# Side-chain swaps in a minibinder against a clostridial phosphoesterase

The target is a phosphoesterase from Clostridia.

Target sequence: MFRDRERRGKKRCFSPRQGSARLGGKDAGRRDFMKTVVVISDTHRNVAPLSQISQVLSECDIIVHLGDMASDARELMRTYPEKTYVLAGNNDFFGGADEVVIDVEGRRIFACHGHRYGVKSGTERLVAAAKTKLCDIALYGHTHEAETREENGVLLINPGCMTRYSYKKSYCYLVVEKTKAVATLVEIPERG

Starting minibinder: MGDIRGTINLELYREGAGRPAARRKLTMFVPFKDDLSPADRRQVAAMLREFLRDVVAEMLEEAQ

The two are predicted to dock like this:
Amino acid sequence: MFRDRERRGKKRCFSPRQGSARLGGKDAGRRDFMKTVVVISDTHRNVAPLSQISQVLSECDIIVHLGDMASDARELMRTYPEKTYVLAGNNDFFGGADEVVIDVEGRRIFACHGHRYGVKSGTERLVAAAKTKLCDIALYGHTHEAETREENGVLLINPGCMTRYSYKKSYCYLVVEKTKAVATLVEIPERG
Amino acid sequence: MGDIRGTINLELYREGAGRPAARRKLTMFVPFKDDLSPADRRQVAAMLREFLRDVVAEMLEEAQ
Repeated sequence: MFRDRERRGKKRCFSPRQGSARLGGKDAGRRDFMKTVVVISDTHRNVAPLSQISQVLSECDIIVHLGDMASDARELMRTYPEKTYVLAGNNDFFGGADEVVIDVEGRRIFACHGHRYGVKSGTERLVAAAKTKLCDIALYGHTHEAETREENGVLLINPGCMTRYSYKKSYCYLVVEKTKAVATLVEIPERG
Repeated sequence: MGDIRGTINLELYREGAGRPAARRKLTMFVPFKDDLSPADRRQVAAMLREFLRDVVAEMLEEAQ
């Protein structure tokens, strides 16, 4: 005969049905098993597209700006300091990390601008670096060319660019959970 | 080992307009190692719904 003492730490008294009123207007239960990551790169002093996607930026779990220019993420860092990662591109001398590993739902995401791994000449070095860091997702920019694909067990994501003069501005909306990922490149039309 | 790719073009029009008030081109990529089971397909669909909810809400705001 023994007694279970683990009940002392459970002080929540309301049931989900009685306490299920949505405070703040967001249903957190819809994301209990997945996380959302918005990936942006190569904004090159053009922050207007970031305002155009303010809804997805406000709702997502994680924001990643891959650099060029890290300073273009200043408002994102001010507004969402708890969920914004900023990488340094080849034109960034201050601000932003050279690379990071982001742990999301037990998945490890390698993020960098990509210039240090020569991504304009191929992705083999980037993939090797991601695998060394035990990451199965790698985020990169630098080429200004949006791309999603898998290479040697690593999901490669380039969100494209948002430069003022590009007719094809884009970002990636990445949804991850323990065993699955869905990467969606979103092309934003020029405002006409 | 495989993947699934898809393209979704979303356009919202105000009544009588000849051009869209908001539009997005979406290119989806779903990597997988084995065939997608029925449960995997429902999970992928749920993940896509999270994305579409946010994107459509943004488009509706833009179309105002």

All structures and effects described here are a model's predictions, and real binding may differ.

## The first strand and the helix

The first variant is R5N. On the binder's first strand, R5 donates a hydrogen bond to the backbone of target T148. Computed binding goes down, so the starting sequence remains the working design. N5 makes no lasting contact, and binder D3 now sits near the similarly charged target E150. Asparagine can also donate hydrogen bonds, but it is probably too short to span this gap.

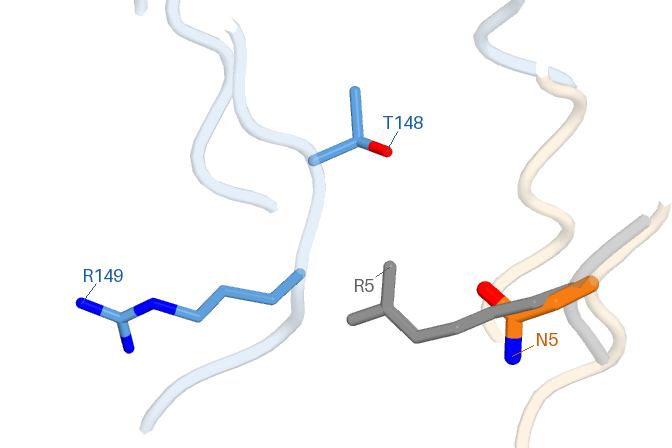
R5N near target T148 and R149, with the old side chain in gray, the new one in orange and target residues in blue. In every panel, a dashed line is a polar contact in that particular model; the text follows the consensus of the predictions, so the two can differ.

E58D shortens an acidic side chain on the binder's helix. E58 rests against target Q52, I53 and Q55 and accepts hydrogen bonds from the backbone of Q55 and V56. This variant scores above the working design and replaces it. D58 keeps those contacts and adds hydrogen bonds to the backbone and side chain of target S54, while binder R24 gains one to the backbone of target Q52. The shorter side chain likely holds its carboxylate in a better position against these backbone NH groups.

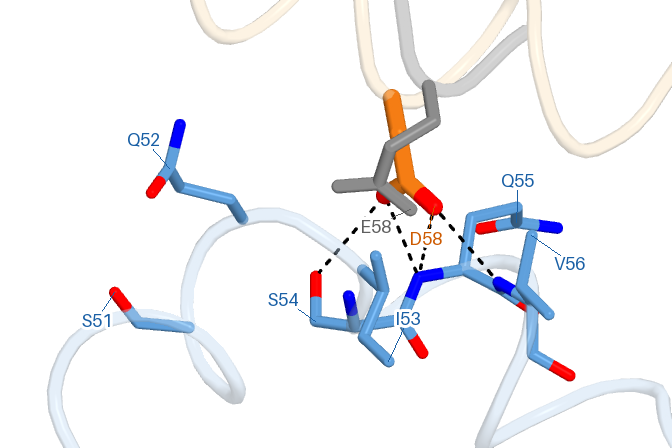
E58D beside target S51, Q52, I53, S54, Q55 and V56.

M47G removes a helix side chain that lies against target M34 and V175. The swap lowers computed binding and is dropped. G47 only grazes target R30 and M34, and binder D40 ends up close to target E177, another acid. Lost hydrophobic packing is a likely cause, and the flexibility of glycine may also weaken the helix.

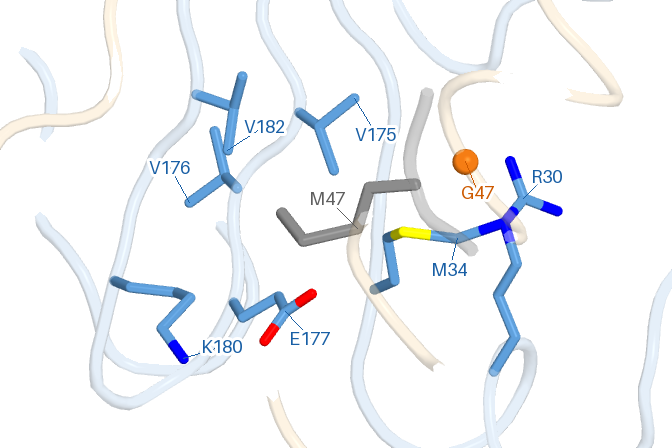
M47G with target R30, M34, V175, V176, E177, K180 and V182.

## The N-terminus and the middle of the helix

M1F changes the binder's first residue, which sits in a loop with no consistent target contact. Computed binding is about the same, and M1 stays. F1 finds no partner either, which may explain the result. Elsewhere, binder K33 meets target D136 and G153 but also approaches the positive R107, and binder F51 loses contact with target T184.

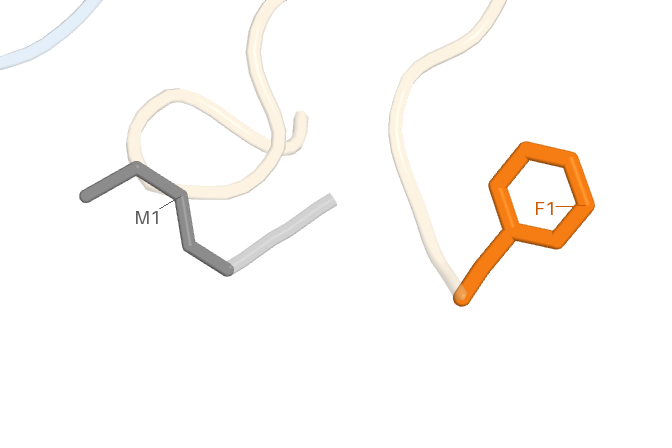
M1F, with the old binder laid onto the new pose and no target residue close enough to draw.

In L48M, the residue replaced is a helix leucine that does not regularly reach the target. The variant scores level with the working design and is not kept. M48 touches target V182 and binder M47 reaches target E177, but binder P31 loses target L155. These small gains and losses may cancel: a new contact need not improve a design.

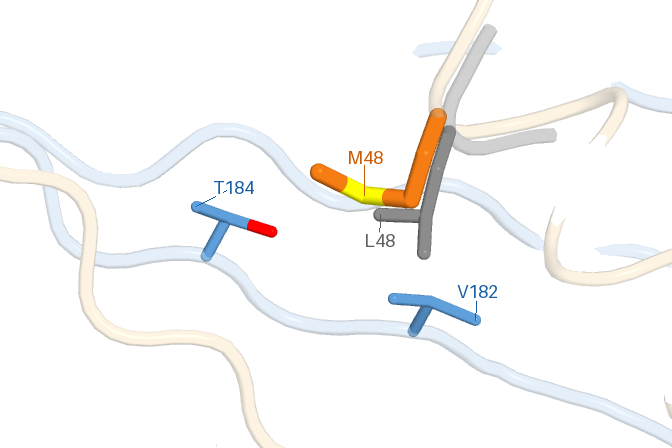
L48M near target V182 and T184.

F51V puts a small branched side chain in place of a ring that contacts target Y173, T184 and V186. Computed binding goes up, and the working design now carries E58D+F51V. V51 still meets Y173 and T184 but gives up V186. A helical turn away, binder M47 regains target V176, E177 and K180, which it had lost with E58D, although a few contacts elsewhere disappear. One reading is that the smaller residue lets the helix settle more snugly against the target's strands.

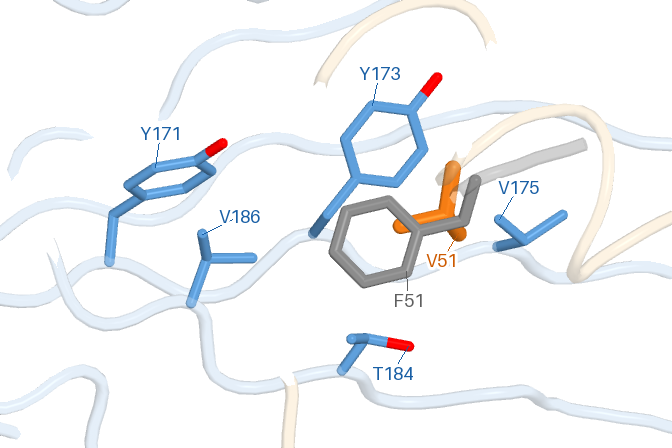
F51V among target Y171, Y173, V175, T184 and V186.

## The second strand

R23L alters the binder's second strand, where R23 leans on target P189. The variant scores far below the working design and is set aside. The model cannot place this binder on the target with confidence, so there are no reliable new contacts to explain the drop.

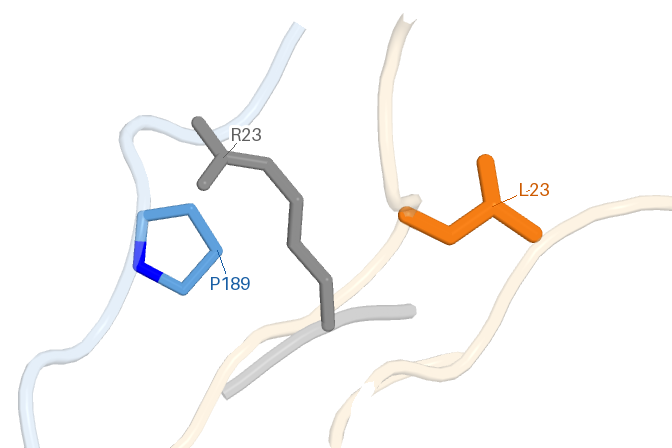
R23L near target P189, with the variant laid onto the earlier design's pose.

R23G takes away the same arginine, leaving no side chain to face target P189. This time computed binding hardly moves, and R23 is retained. G23 only brushes target E187 and P189. Neither the charge nor the bulk of arginine appears essential, so their loss alone cannot explain the leucine result.

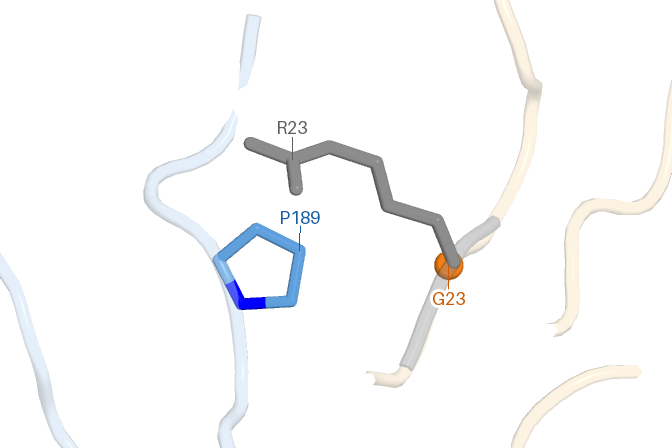
R23G beside target P189.

With R23Y, an aromatic ring replaces the arginine lying against target P189. The result is roughly a tie, leaving the working design as it is. Y23 also rests on the proline. Aromatic rings often pair well with proline, but this contact seems to contribute little.

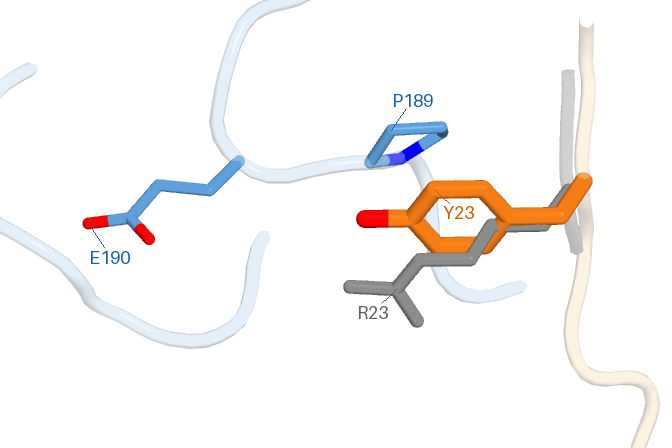
R23Y with target P189 and E190.

T27E adds a negative charge farther along the strand, where the backbone of T27 hydrogen-bonds to that of target L185. Computed binding holds steady, and the swap is not carried forward. E27 makes the same backbone bond, and binder R5 gains a hydrogen bond to target T148. Strand pairing uses main-chain atoms, which probably explains why either side chain serves.

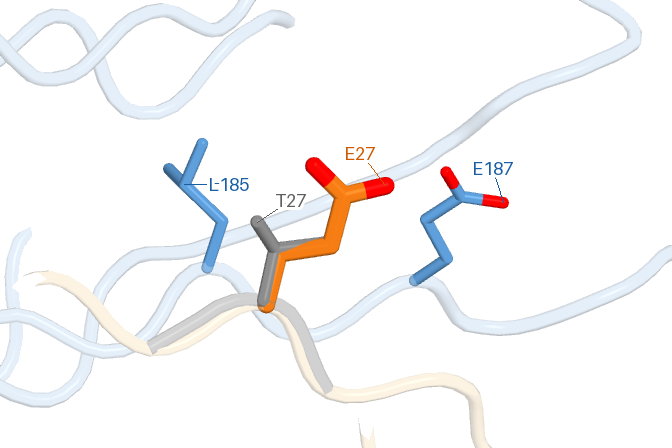
T27E alongside target L185 and E187.

## Polar side chains around the interface

Q43E turns a helix amide into an acid. In the working design, Q43 makes only glancing contact with target M34 and E177. The variant scores about the same, so Q43 stays. E43 lies against target E177 and K180 and forms a salt bridge with the lysine. That attraction is plausibly offset by repulsion from E177.

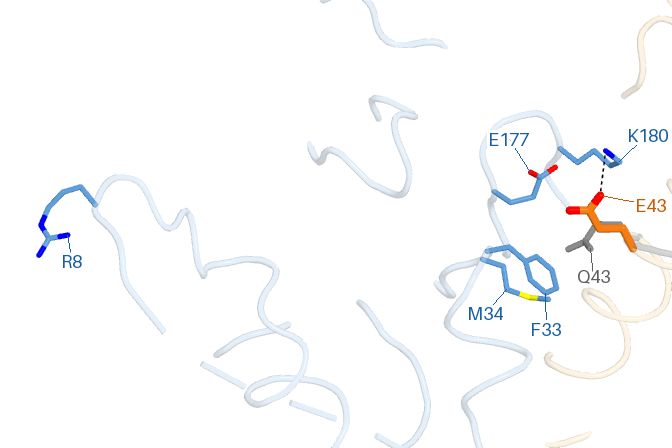
Q43E with target R8, F33, M34, E177 and K180.

R5A trims the arginine that bonds to the backbone of target T148 down to a methyl group. Computed binding falls sharply, and the swap is rejected. The binder adopts a different pose, in which A5 scarcely reaches target E150. Together with R5N, this suggests that the long reach of arginine to T148 helps hold the binder in position.

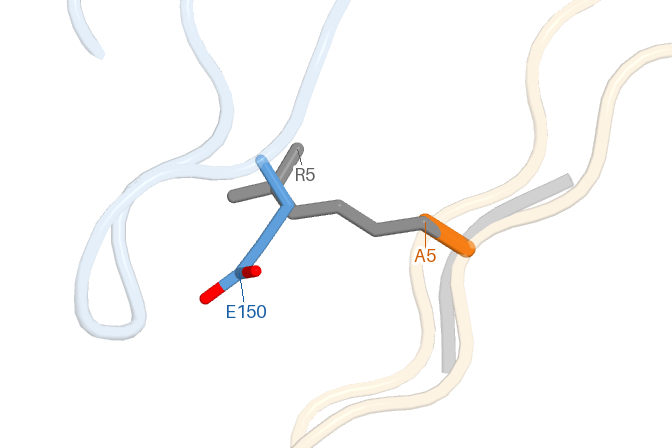
R5A near target E150, with the old binder laid onto the new pose.

E50K reverses the charge of a helix residue that forms a salt bridge with target R30. There is no clear change in computed binding, and the working design keeps E50. K50 loses the bridge and settles against target T36. Either the bridge is worth little, as is common for exposed ion pairs, or the new contact makes up for it.

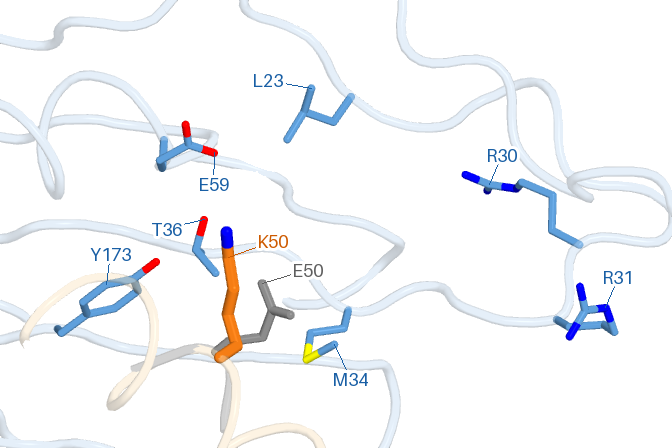
E50K among target L23, R30, R31, M34, T36, E59 and Y173.

R23K exchanges the arginine next to target P189 for another long, positive residue. It scores on a par with the working design and is not adopted. K23 preserves the proline contact. Since glycine, tyrosine and lysine all serve here, the position seems permissive, with leucine an unexplained exception.

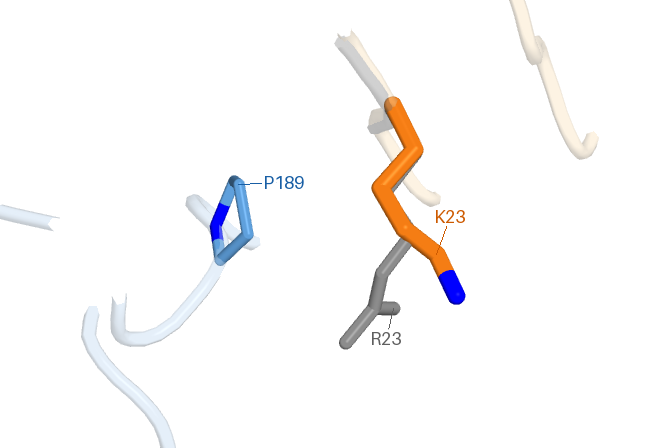
R23K beside target P189.

K25L removes a charge from the second strand, where K25 lies against target E187 and pairs with it backbone to backbone. Computed binding is essentially unchanged, and K25 remains. L25 keeps both the packing and the hydrogen bond, so the opposite charges of lysine and glutamate apparently matter little here.

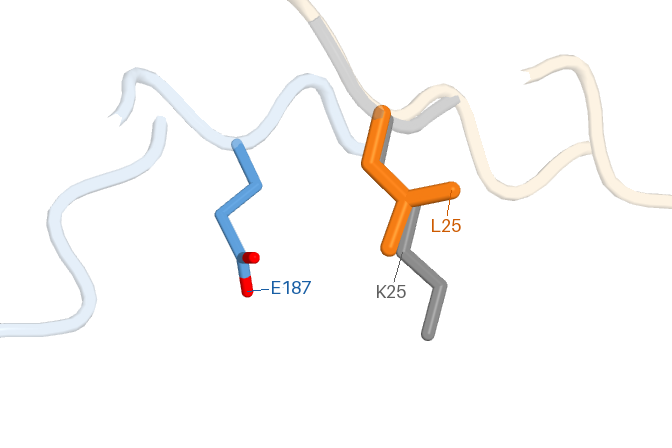
K25L beside target E187.

## The interface as a whole

The best design is E58D+F51V. It scores far above the start, and its interface is predicted with confidence.

Final sequence: MGDIRGTINLELYREGAGRPAARRKLTMFVPFKDDLSPADRRQVAAMLREVLRDVVADMLEEAQ

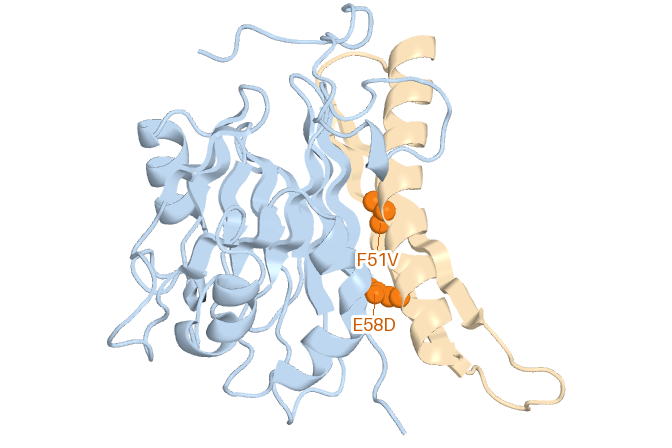
The final complex, with the target in pale blue, the binder in pale orange and the side chains that differ from the start as orange spheres.

The predictions favor a binder that pairs a strand with the target and lays a helix beside it. Binder K25, T27 and F29 make backbone hydrogen bonds to target E187, L185 and A183, respectively. The side chains at positions 25 and 27 tolerate the swaps tried. F29 also lies against target T148, R149 and L155, though no variant tests its importance.

On the binder's helix, the model prefers a long hydrophobic methionine at 47, against the patch around target M34 and V175, and a compact valine at 51, against target Y173 and T184. At 58 it favors a short acid that accepts hydrogen bonds from the backbone of target S54, Q55 and V56. On the first strand, it favors arginine at 5, long enough to reach the backbone of target T148.

The changes to avoid, by these predictions, are a short side chain at binder position 5, glycine at 47, a return to bulky phenylalanine at 51, and leucine at 23. The charge changes tried at 25, 27, 43 and 50 make little difference, so side-chain fit and hydrogen bonds to the target's backbone appear to count for more than salt bridges at these positions.